User: What surface does this nanobody cover on its target, a TF-B3 domain-containing protein from Salicaceae?

Target sequence: MEVLMEKKLSQTDIEYRLAFPTSSLRAFPMPEGETAVYFEATDTLENEWNFRLSIRGENDRYTKPVITGDWLQFVRDKGLKVGDKIFLTREEGVNGVRYSIRAERKIFKVWANVQ

Starting nanobody: QVQLQESGGGLVQAGGSLRLSCTTSGFTISDYALSWFRQAPGEEREFVGAIRSNGGRIDYADSVKGRFTISRDNAKNTFYLQMNSLKTEDTAVYYCAAMAYVNGSGRREEFYKYWGQGTQVTVSS

This is the structural model for those sequences.
């Protein structure tokens, strides 16, 4: 199991799109000439979410990847708020690569799962 | 630049067979999820089947499972739909489509970026 992202959500993440670390782009093979790729991630309740990973940028080589697609629907469905923590993980299965997504919230100084 | 072009459509008797081809250019076919969709007059476009980018699982709509076969020839940049035991309800315009897609079923039409112009298949009784 590989952790691709573990971060606390910002206001921009909640309202518009999920910022994604450039160091984890290698986990998403992107064909030459494409600036976006879709992937499915499964949450802890076994619901499937179709995310779009894209490289944001126009005329330079320094782009910041973002996740969109079902992201805002995921935020609304889980009731995610600023400061909640998101985990995106990847693992190899018998049928290829599988992605999982989950969230945690800090309650009384303890991180608890958001279902 | 990416282009897809369907061919092989036509008129066929019910119970017959037909093979559709989707010729591609501007990308490496093995790096993409590839699919067939179809649309009958007055109906929404529906999923027929898809093959994933990494040579993985092939998925079919229940209505065509066992009768239709998807394949690809990476050397020819061509993607095929073999249709057997055709029924009048298979009458539609058939489209091939492609997207950069890491995993999943490939059933969501809204995720496909590249589309062919379609080829008509008419199945007569």
């Amino acid at each position: 199991m590989e952790v691709l992202m573990e971060k606390k959500l910002s206001q921009t993440d909640i309202e518009y799109r999920l910022a994604f670390p450039t160091s984890s782009l290698r986990a998403f093979p992107m064909p030459e000439g494409e600036t976006a790729v879709y992937f499915e991630a499964t949450d802890t309740l076994e619901n499937e979410w179709n995310f779009r990973l894209s490289i944001r940028g126009e005329n330079d080589r320094y782009t910041k990847p973002v996740i969109t697609g079902d992201w805002l629907q995921f935020v609304r469905d889980k009731g995610l708020k600023v400061g909640d923590k998101i985990f995106l993980t990847r693992e190899e299965g018998v049928n290829g690569v599988r992605y999982s997504i989950r969230a945690e919230r800090k309650i009384f100084k303890v991180w608890a799962n958001v279902q | 630049q990416v282009q897809l072009q369907e061919s092989g459509g036509g008129l066929v008797q019910a119970g017959g067979s037909l093979r559709l081809s989707c010729t591609t250019s501007g990308f490496t076919i093995s790096d993409y999820a590839l699919s067939w969709f179809r649309q009958a007059p007055g109906e929404e476009r529906e999923f027929v089947g898809a093959i994933r980018s990494n040579g993985g699982r092939i998925d079919y709509a229940d209505s065509v499972k066992g009768r239709f076969t998807i394949s690809r020839d990476n050397a020819k940049n061509t993607f095929y739909l073999q249709m057997n035991s055709l029924k009048t309800e298979d009458t539609a315009v058939y489209y091939c489509a492609a997207m950069a897609y890491v995993n999943g079923s490939g059933r969501r039409e809204e995720f496909y970026k590249y589309w062919g112009q379609g080829t008509q298949v008419t199945v007569s009784s």

Advisor: It covers the target strand around V37, Y38 and E40, neighboring strand residues N50 and Y99, a loop carrying P31 and E34, and helical D70. CDR3 supplies most of the contact, with help from CDR1. Numbering runs sequentially along each chain, without an antibody scheme. All the structures and outcomes here are computed predictions about the interface, not measurements.

User: What does G to L at position 104 of the binder do?

Advisor: It ranks lower than the start. G104, in CDR3, only grazes target E40, and with leucine the nanobody cannot be placed reliably. The loop may need glycine's flexibility or its lack of a side chain. The start remains the working design, the best so far, against which a new trial is compared.

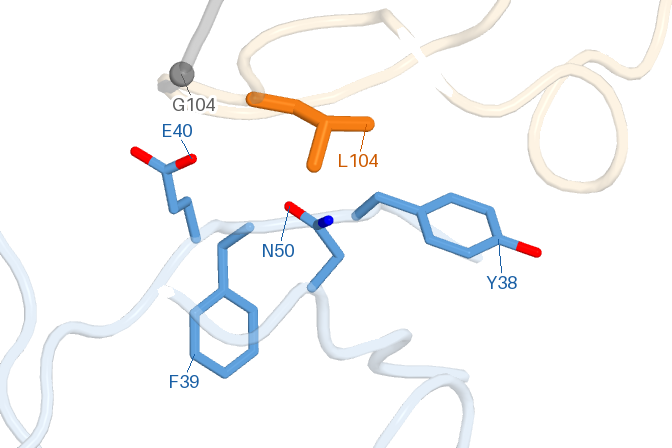
G to L at binder position 104 near target Y38, E40 and N50, with the old residue gray, the new one orange and the target blue. Only one of the repeated predictions is pictured each time, with dashes for its possible hydrogen bonds; the text counts only contacts that most of the models share.

User: How about Y to I at position 101 with K to G at position 113?

Advisor: The pair ranks higher and becomes the working design. In CDR3, isoleucine keeps tyrosine's packing against target Y38 but gives up its hydrogen bond to target N50. Glycine loses the lysine's salt bridge to target E34. Those losses don't explain the gain, and this trial cannot credit either substitution alone.

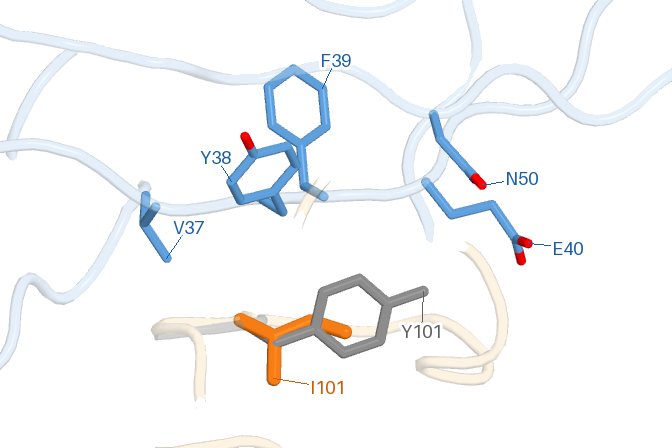
Y to I at binder position 101, with target Y38 and N50.

User: And Y to R at position 32 with F to Y at position 111?

Advisor: Together they are predicted to be very damaging, so neither is kept. Binder Y32, in CDR1, rests against target P31 and E34 and hydrogen-bonds to the latter. Binder F111, in CDR3, lies against target Y38, N50 and G69. Losing one aromatic ring or adding a hydroxyl to the other could upset that packing, but the variant has no dependable placement to inspect.

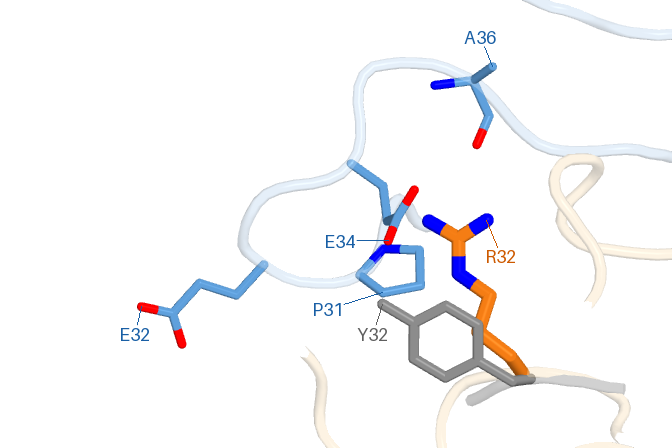
Y to R at binder position 32, overlaid on the earlier pose beside target P31 and E34.

User: What happens with A to D at position 100 and V to I at position 102?

Advisor: This trial ranks far lower. Both original CDR3 residues form backbone hydrogen bonds with target Y38. Alanine also fits against target P31, E34 and V37, and valine against target V37 and Y99. The variant's position is uncertain. Aspartate might repel target E34, or isoleucine might crowd the paired backbones.

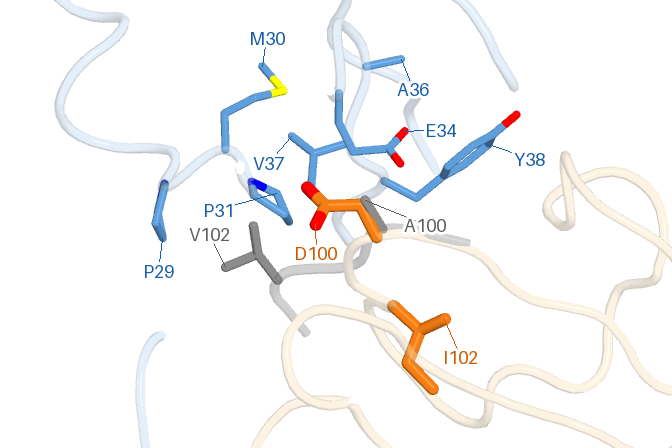
A to D at binder position 100 and V to I at position 102, with target P31, E34, V37 and Y38.

User: What about R to L at position 57 with S to V at position 105?

Advisor: The combination is computed to be favorable, and both substitutions carry forward. Position 57, in CDR2, makes no lasting target contact before or after. In CDR3, valine brushes target E40 and N50 where serine had no steady partner, and binder V102 gains packing against target P29. The loop may settle better, though the two effects aren't separated.

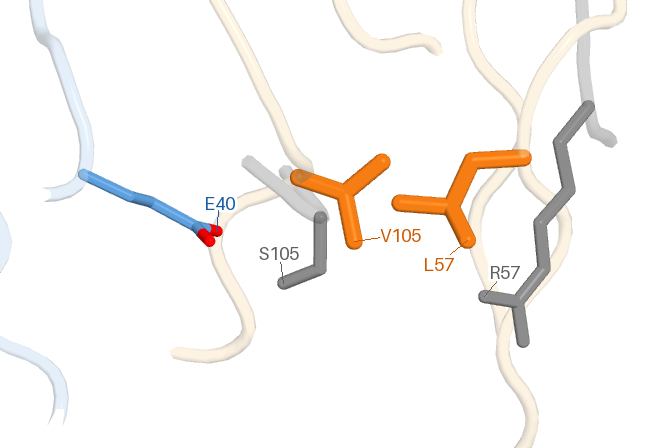
S to V at binder position 105 and R to L at position 57, with target E40.

User: How does I to Y at position 101 fare?

Advisor: It ranks lower, so isoleucine stays. Isoleucine contacts target Y38, while tyrosine also reaches target F39 and E40 and hydrogen-bonds to N50. Binder D31 gains contact with target P31 too. The contacts don't account for the drop: a residue can touch more of the target without improving the prediction.

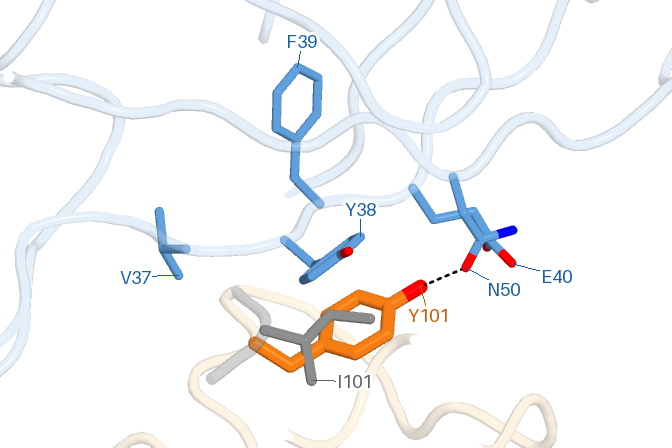
I to Y at binder position 101, with target Y38, F39, E40 and N50.

User: And I to T at position 101 with V to W at position 105?

Advisor: That pair is expected to hurt and is dropped. Threonine keeps the packing against target Y38 and adds a hydrogen bond to its backbone. Tryptophan, for all its bulk, only skims target E40 and N50, as valine does. Binder R52 gains a salt bridge to target E40 and binder D31 meets target P31, while binder V102 loses target P29. These mixed changes point to no single cause.

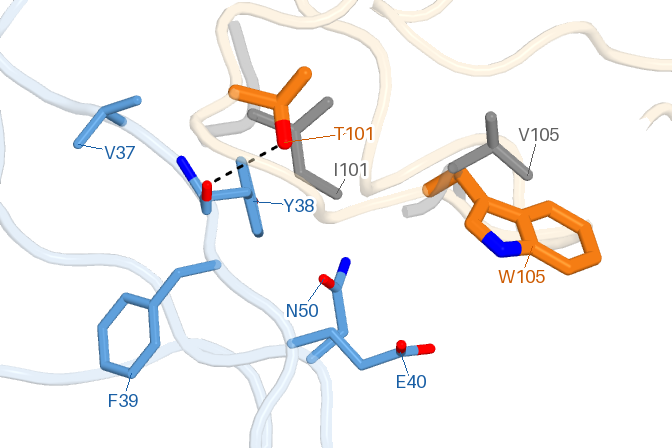
I to T at binder position 101 and V to W at position 105, with target Y38, E40 and N50.

User: What does E to V at position 110 do?

Advisor: It is predicted to be very harmful. Binder E110, in CDR3, has only a glancing contact with target Y38, yet valine leaves the complex without a reliable arrangement. That contact hardly explains so large an effect. Perhaps glutamate supports the loop's shape in a way a branched, nonpolar side chain cannot.

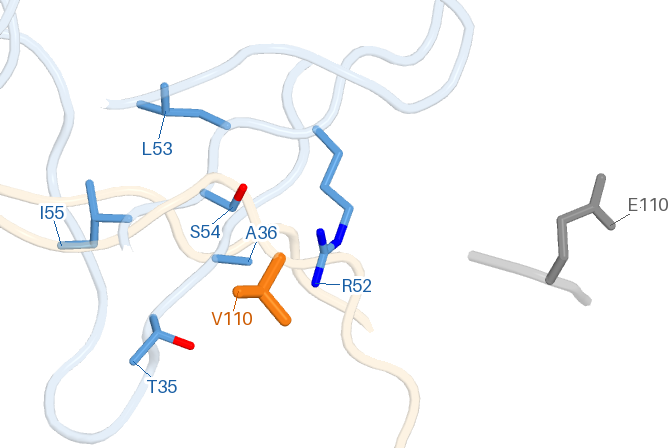
E to V at binder position 110, overlaid on the earlier pose near target T35, A36, R52 and S54.

User: How about Y to F at position 32 with G to D at position 104?

Advisor: They rank far lower, with no trustworthy placement. Phenylalanine lacks the hydroxyl that presumably gives binder Y32 its hydrogen bond to target E34. Aspartate puts a negative charge where glycine skirts target E40. Either could be responsible.

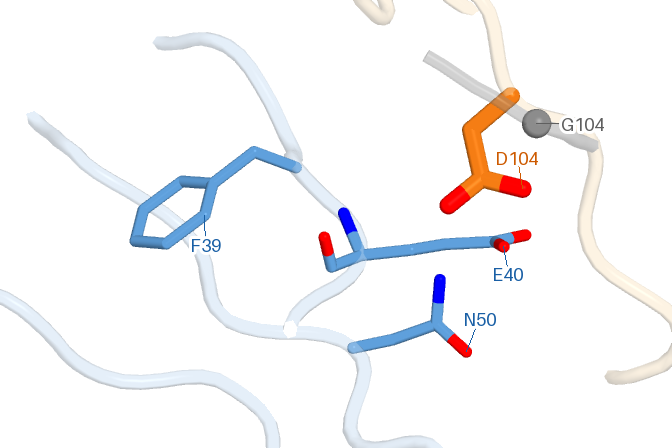
G to D at binder position 104, overlaid on the earlier pose near target F39, E40 and N50.

User: And G to A at position 104 alone?

Advisor: It is computed to be strongly unfavorable. The light touch on target E40 gives way to an uncertain complex, as it does with leucine. Since even a methyl group is costly, a reasonable inference is that the loop needs backbone angles that glycine adopts most easily.

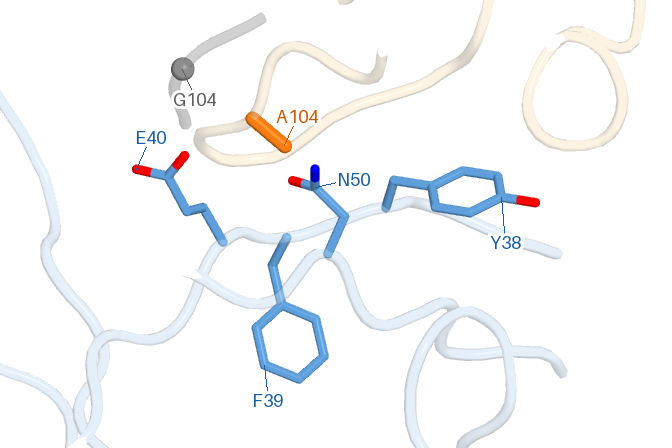
G to A at binder position 104, with target Y38, E40 and N50.

User: What comes of S to G at position 53 with N to L at position 103?

Advisor: This trial ranks far lower. Binder S53, in CDR2, has no steady target partner, whereas N103, in CDR3, hydrogen-bonds to the backbone of target E40 and lies against target E40 and Y99. The variant finds no convincing position. Leucine is close to asparagine in size but lacks its polar amide, a possible cause that this pair doesn't isolate.

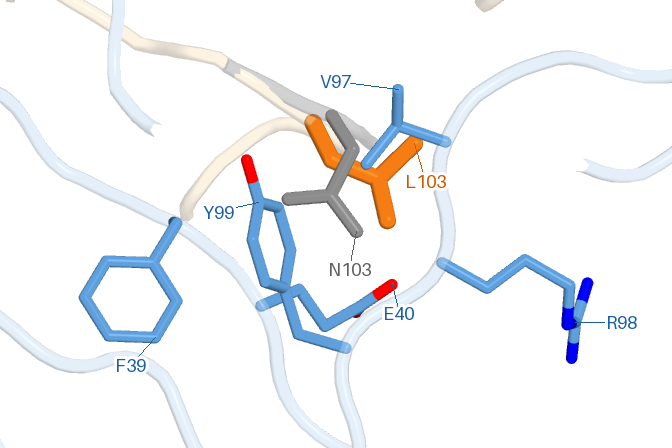
N to L at binder position 103, with target E40 and Y99.

User: And I to Y at position 101 with N to L at position 103?

Advisor: They are expected to hurt badly. The working design holds target Y38, E40 and Y99 through these positions, but the variant's contacts can't be read with confidence. Leucine at 103 is shared with the previous trial, which adds to the suspicion, although tyrosine at 101 also ranks lower alone in this background.

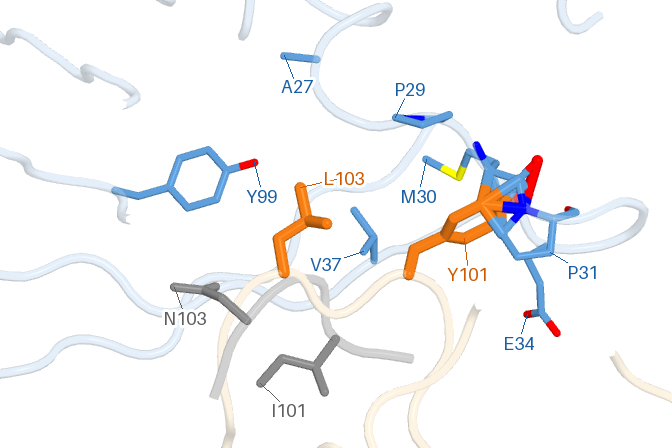
N to L at binder position 103 and I to Y at position 101, with target P29, V37 and Y99.

User: What about N to A at position 103 with R to H at position 108?

Advisor: The pair is predicted to be severely damaging. Alanine still touches target Y99 and forms a backbone hydrogen bond with target E40, but loses asparagine's packing against E40. Farther along CDR3, histidine rests against target N50, and arginine's salt bridge to target D70 is gone. Being shorter and mostly neutral, histidine is a poor partner for that acid, though either loss may contribute.

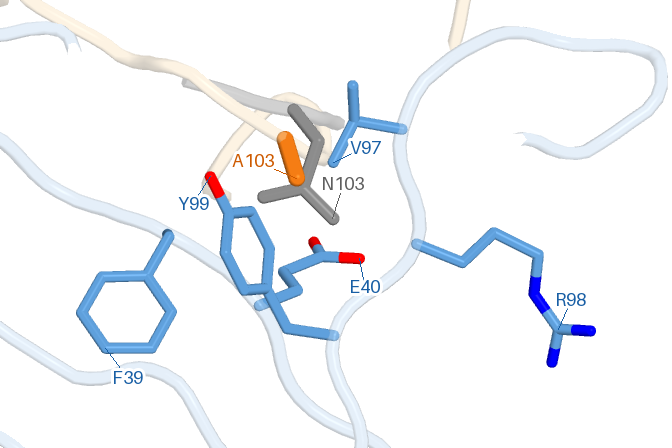
N to A at binder position 103, with target E40 and Y99.

User: How do V to Y at position 102 and R to Y at position 108 fare?

Advisor: They rank far lower, and the complex is poorly defined. Binder V102 nestles among target P29, V37 and Y99 while pairing with the Y38 backbone, so a large ring may not fit. Tyrosine at 108 also removes the charge facing target D70.

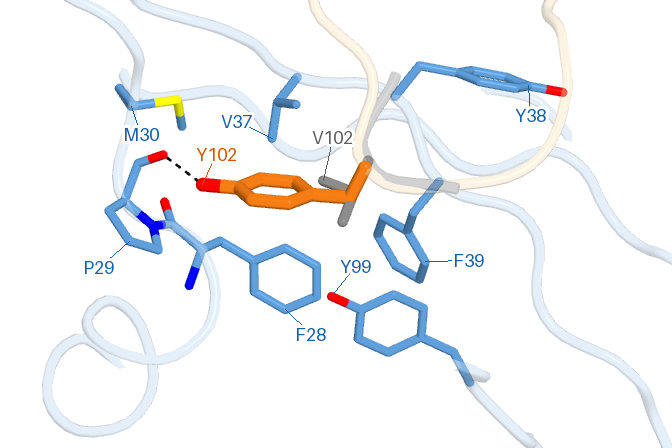
V to Y at binder position 102, with target P29, V37, Y38 and Y99.

User: What does G to K at position 113 do?

Advisor: It is predicted to be advantageous and joins the working design. Glycine has no stable target contact, while lysine restores the salt bridge to target E34, the likely source of the gain. This suggests that the earlier pair containing glycine ranks higher despite that substitution.

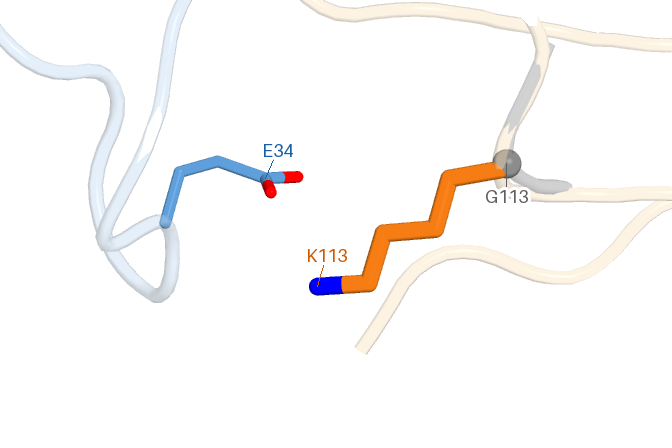
G to K at binder position 113, with target E34.

User: And G to S at position 106?

Advisor: That ranks lower, so glycine stays. The faint contact between this CDR3 position and target N50 disappears, while binder V102 gains packing against target F39. Serine may shift the loop, but these small changes give no firm explanation.

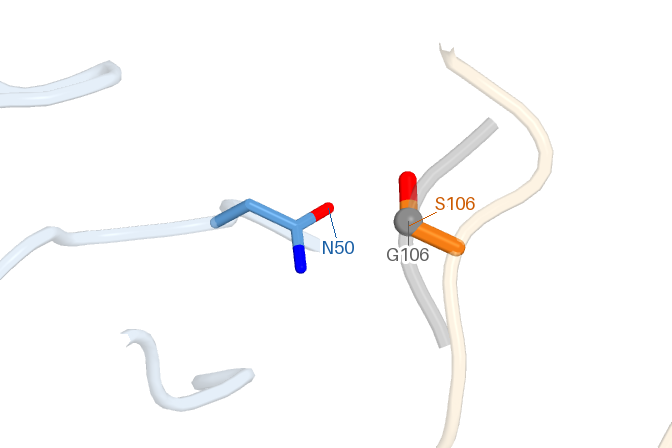
G to S at binder position 106, with target N50.

User: With binder K113 in place, how does I to Y at position 101 fare?

Advisor: It is predicted to be tolerated, ranking about the same, and the working design keeps isoleucine. Both residues lie against target Y38. Tyrosine adds packing and a hydrogen bond to target N50, and binder V102 picks up target F39. The same substitution ranks lower with glycine at 113, so isoleucine's advantage appears to depend on its surroundings.

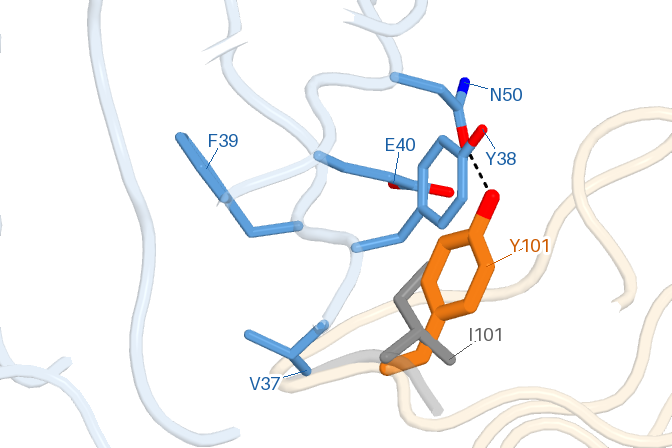
I to Y at binder position 101, with target Y38, F39 and N50.

User: What about S to G at position 53 alone?

Advisor: It is predicted to be harmless, with no clear gain, and isn't carried forward. Neither residue holds a target contact, though binder F111 gains one with target G69. This points to leucine at 103 as the problem in their earlier pairing, allowing for the different residue at 113.

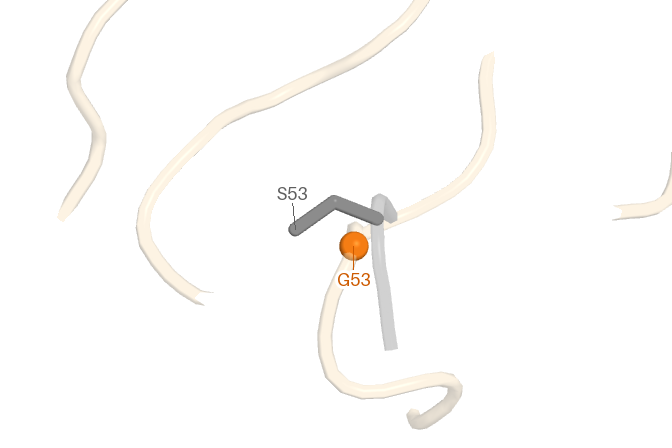
S to G at binder position 53, with no target residue close enough to draw.

User: And L to N at position 57 with I to Y at position 101?

Advisor: The ranking is essentially unchanged, so the working design stands. Position 57 has no steady contact with either side chain. Tyrosine again keeps target Y38 and adds packing and a hydrogen bond to target N50, while binder A100 loses contact with target E34. Position 57 doesn't appear to need a hydrophobic residue.

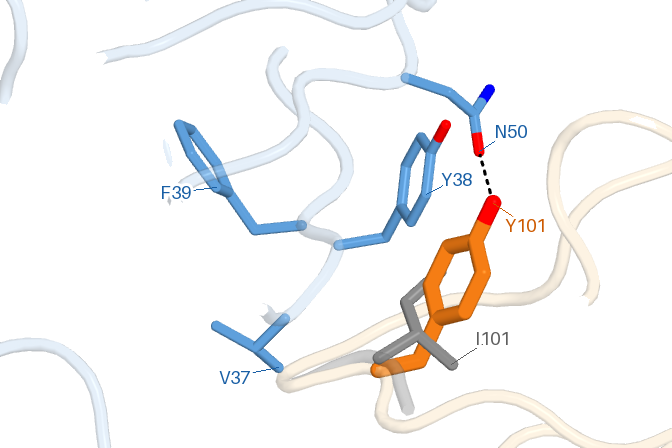
I to Y at binder position 101, with target V37, Y38, F39 and N50.

User: Which design is best overall?

Advisor: The working design, which ranks far higher than the start and has a confidently predicted interface. It carries R to L at position 57, Y to I at position 101 and S to V at position 105, with the original lysine back at 113.

Its sequence is: QVQLQESGGGLVQAGGSLRLSCTTSGFTISDYALSWFRQAPGEEREFVGAIRSNGGLIDYADSVKGRFTISRDNAKNTFYLQMNSLKTEDTAVYYCAAMAIVNGVGRREEFYKYWGQGTQVTVSS

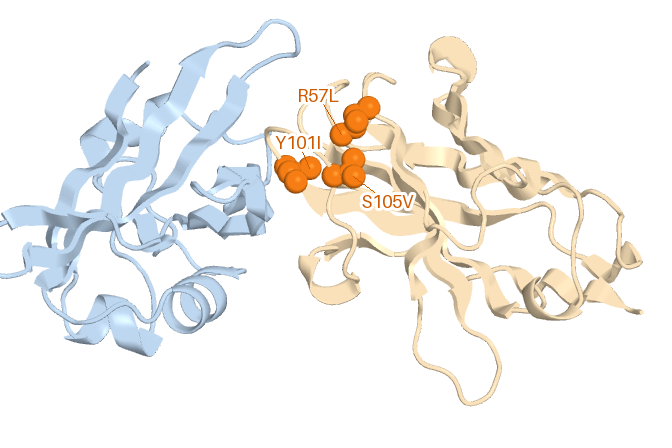
The whole final complex, with the target pale blue, the binder pale orange and side chains that differ from the start as orange spheres.

User: What does this target want from a binder?

Advisor: The predictions favor a CDR3 that pairs with the backbone of target Y38 through compact, nonpolar A100 and V102, followed by a polar N103 against target E40. Binder M99, I101 and F111 give target Y38 hydrophobic company, and tyrosine serves about equally at 101 when K113 is present.

Around that core, they favor positive side chains facing the target's acids: binder K113 at target E34 and binder R108 at target D70. Binder Y32 and Y114 add hydrogen bonds to target E34. The support for positions 32, 100, 102, 103, 108 and 111 comes from paired substitutions, and for 99 and 114 from contacts alone.

They also favor keeping binder G104, G106 and E110, however little these touch the target. They argue against any of the tested side chains at 104 and, less directly, against an acid at 100, extra bulk at 102 or a nonpolar residue at 103.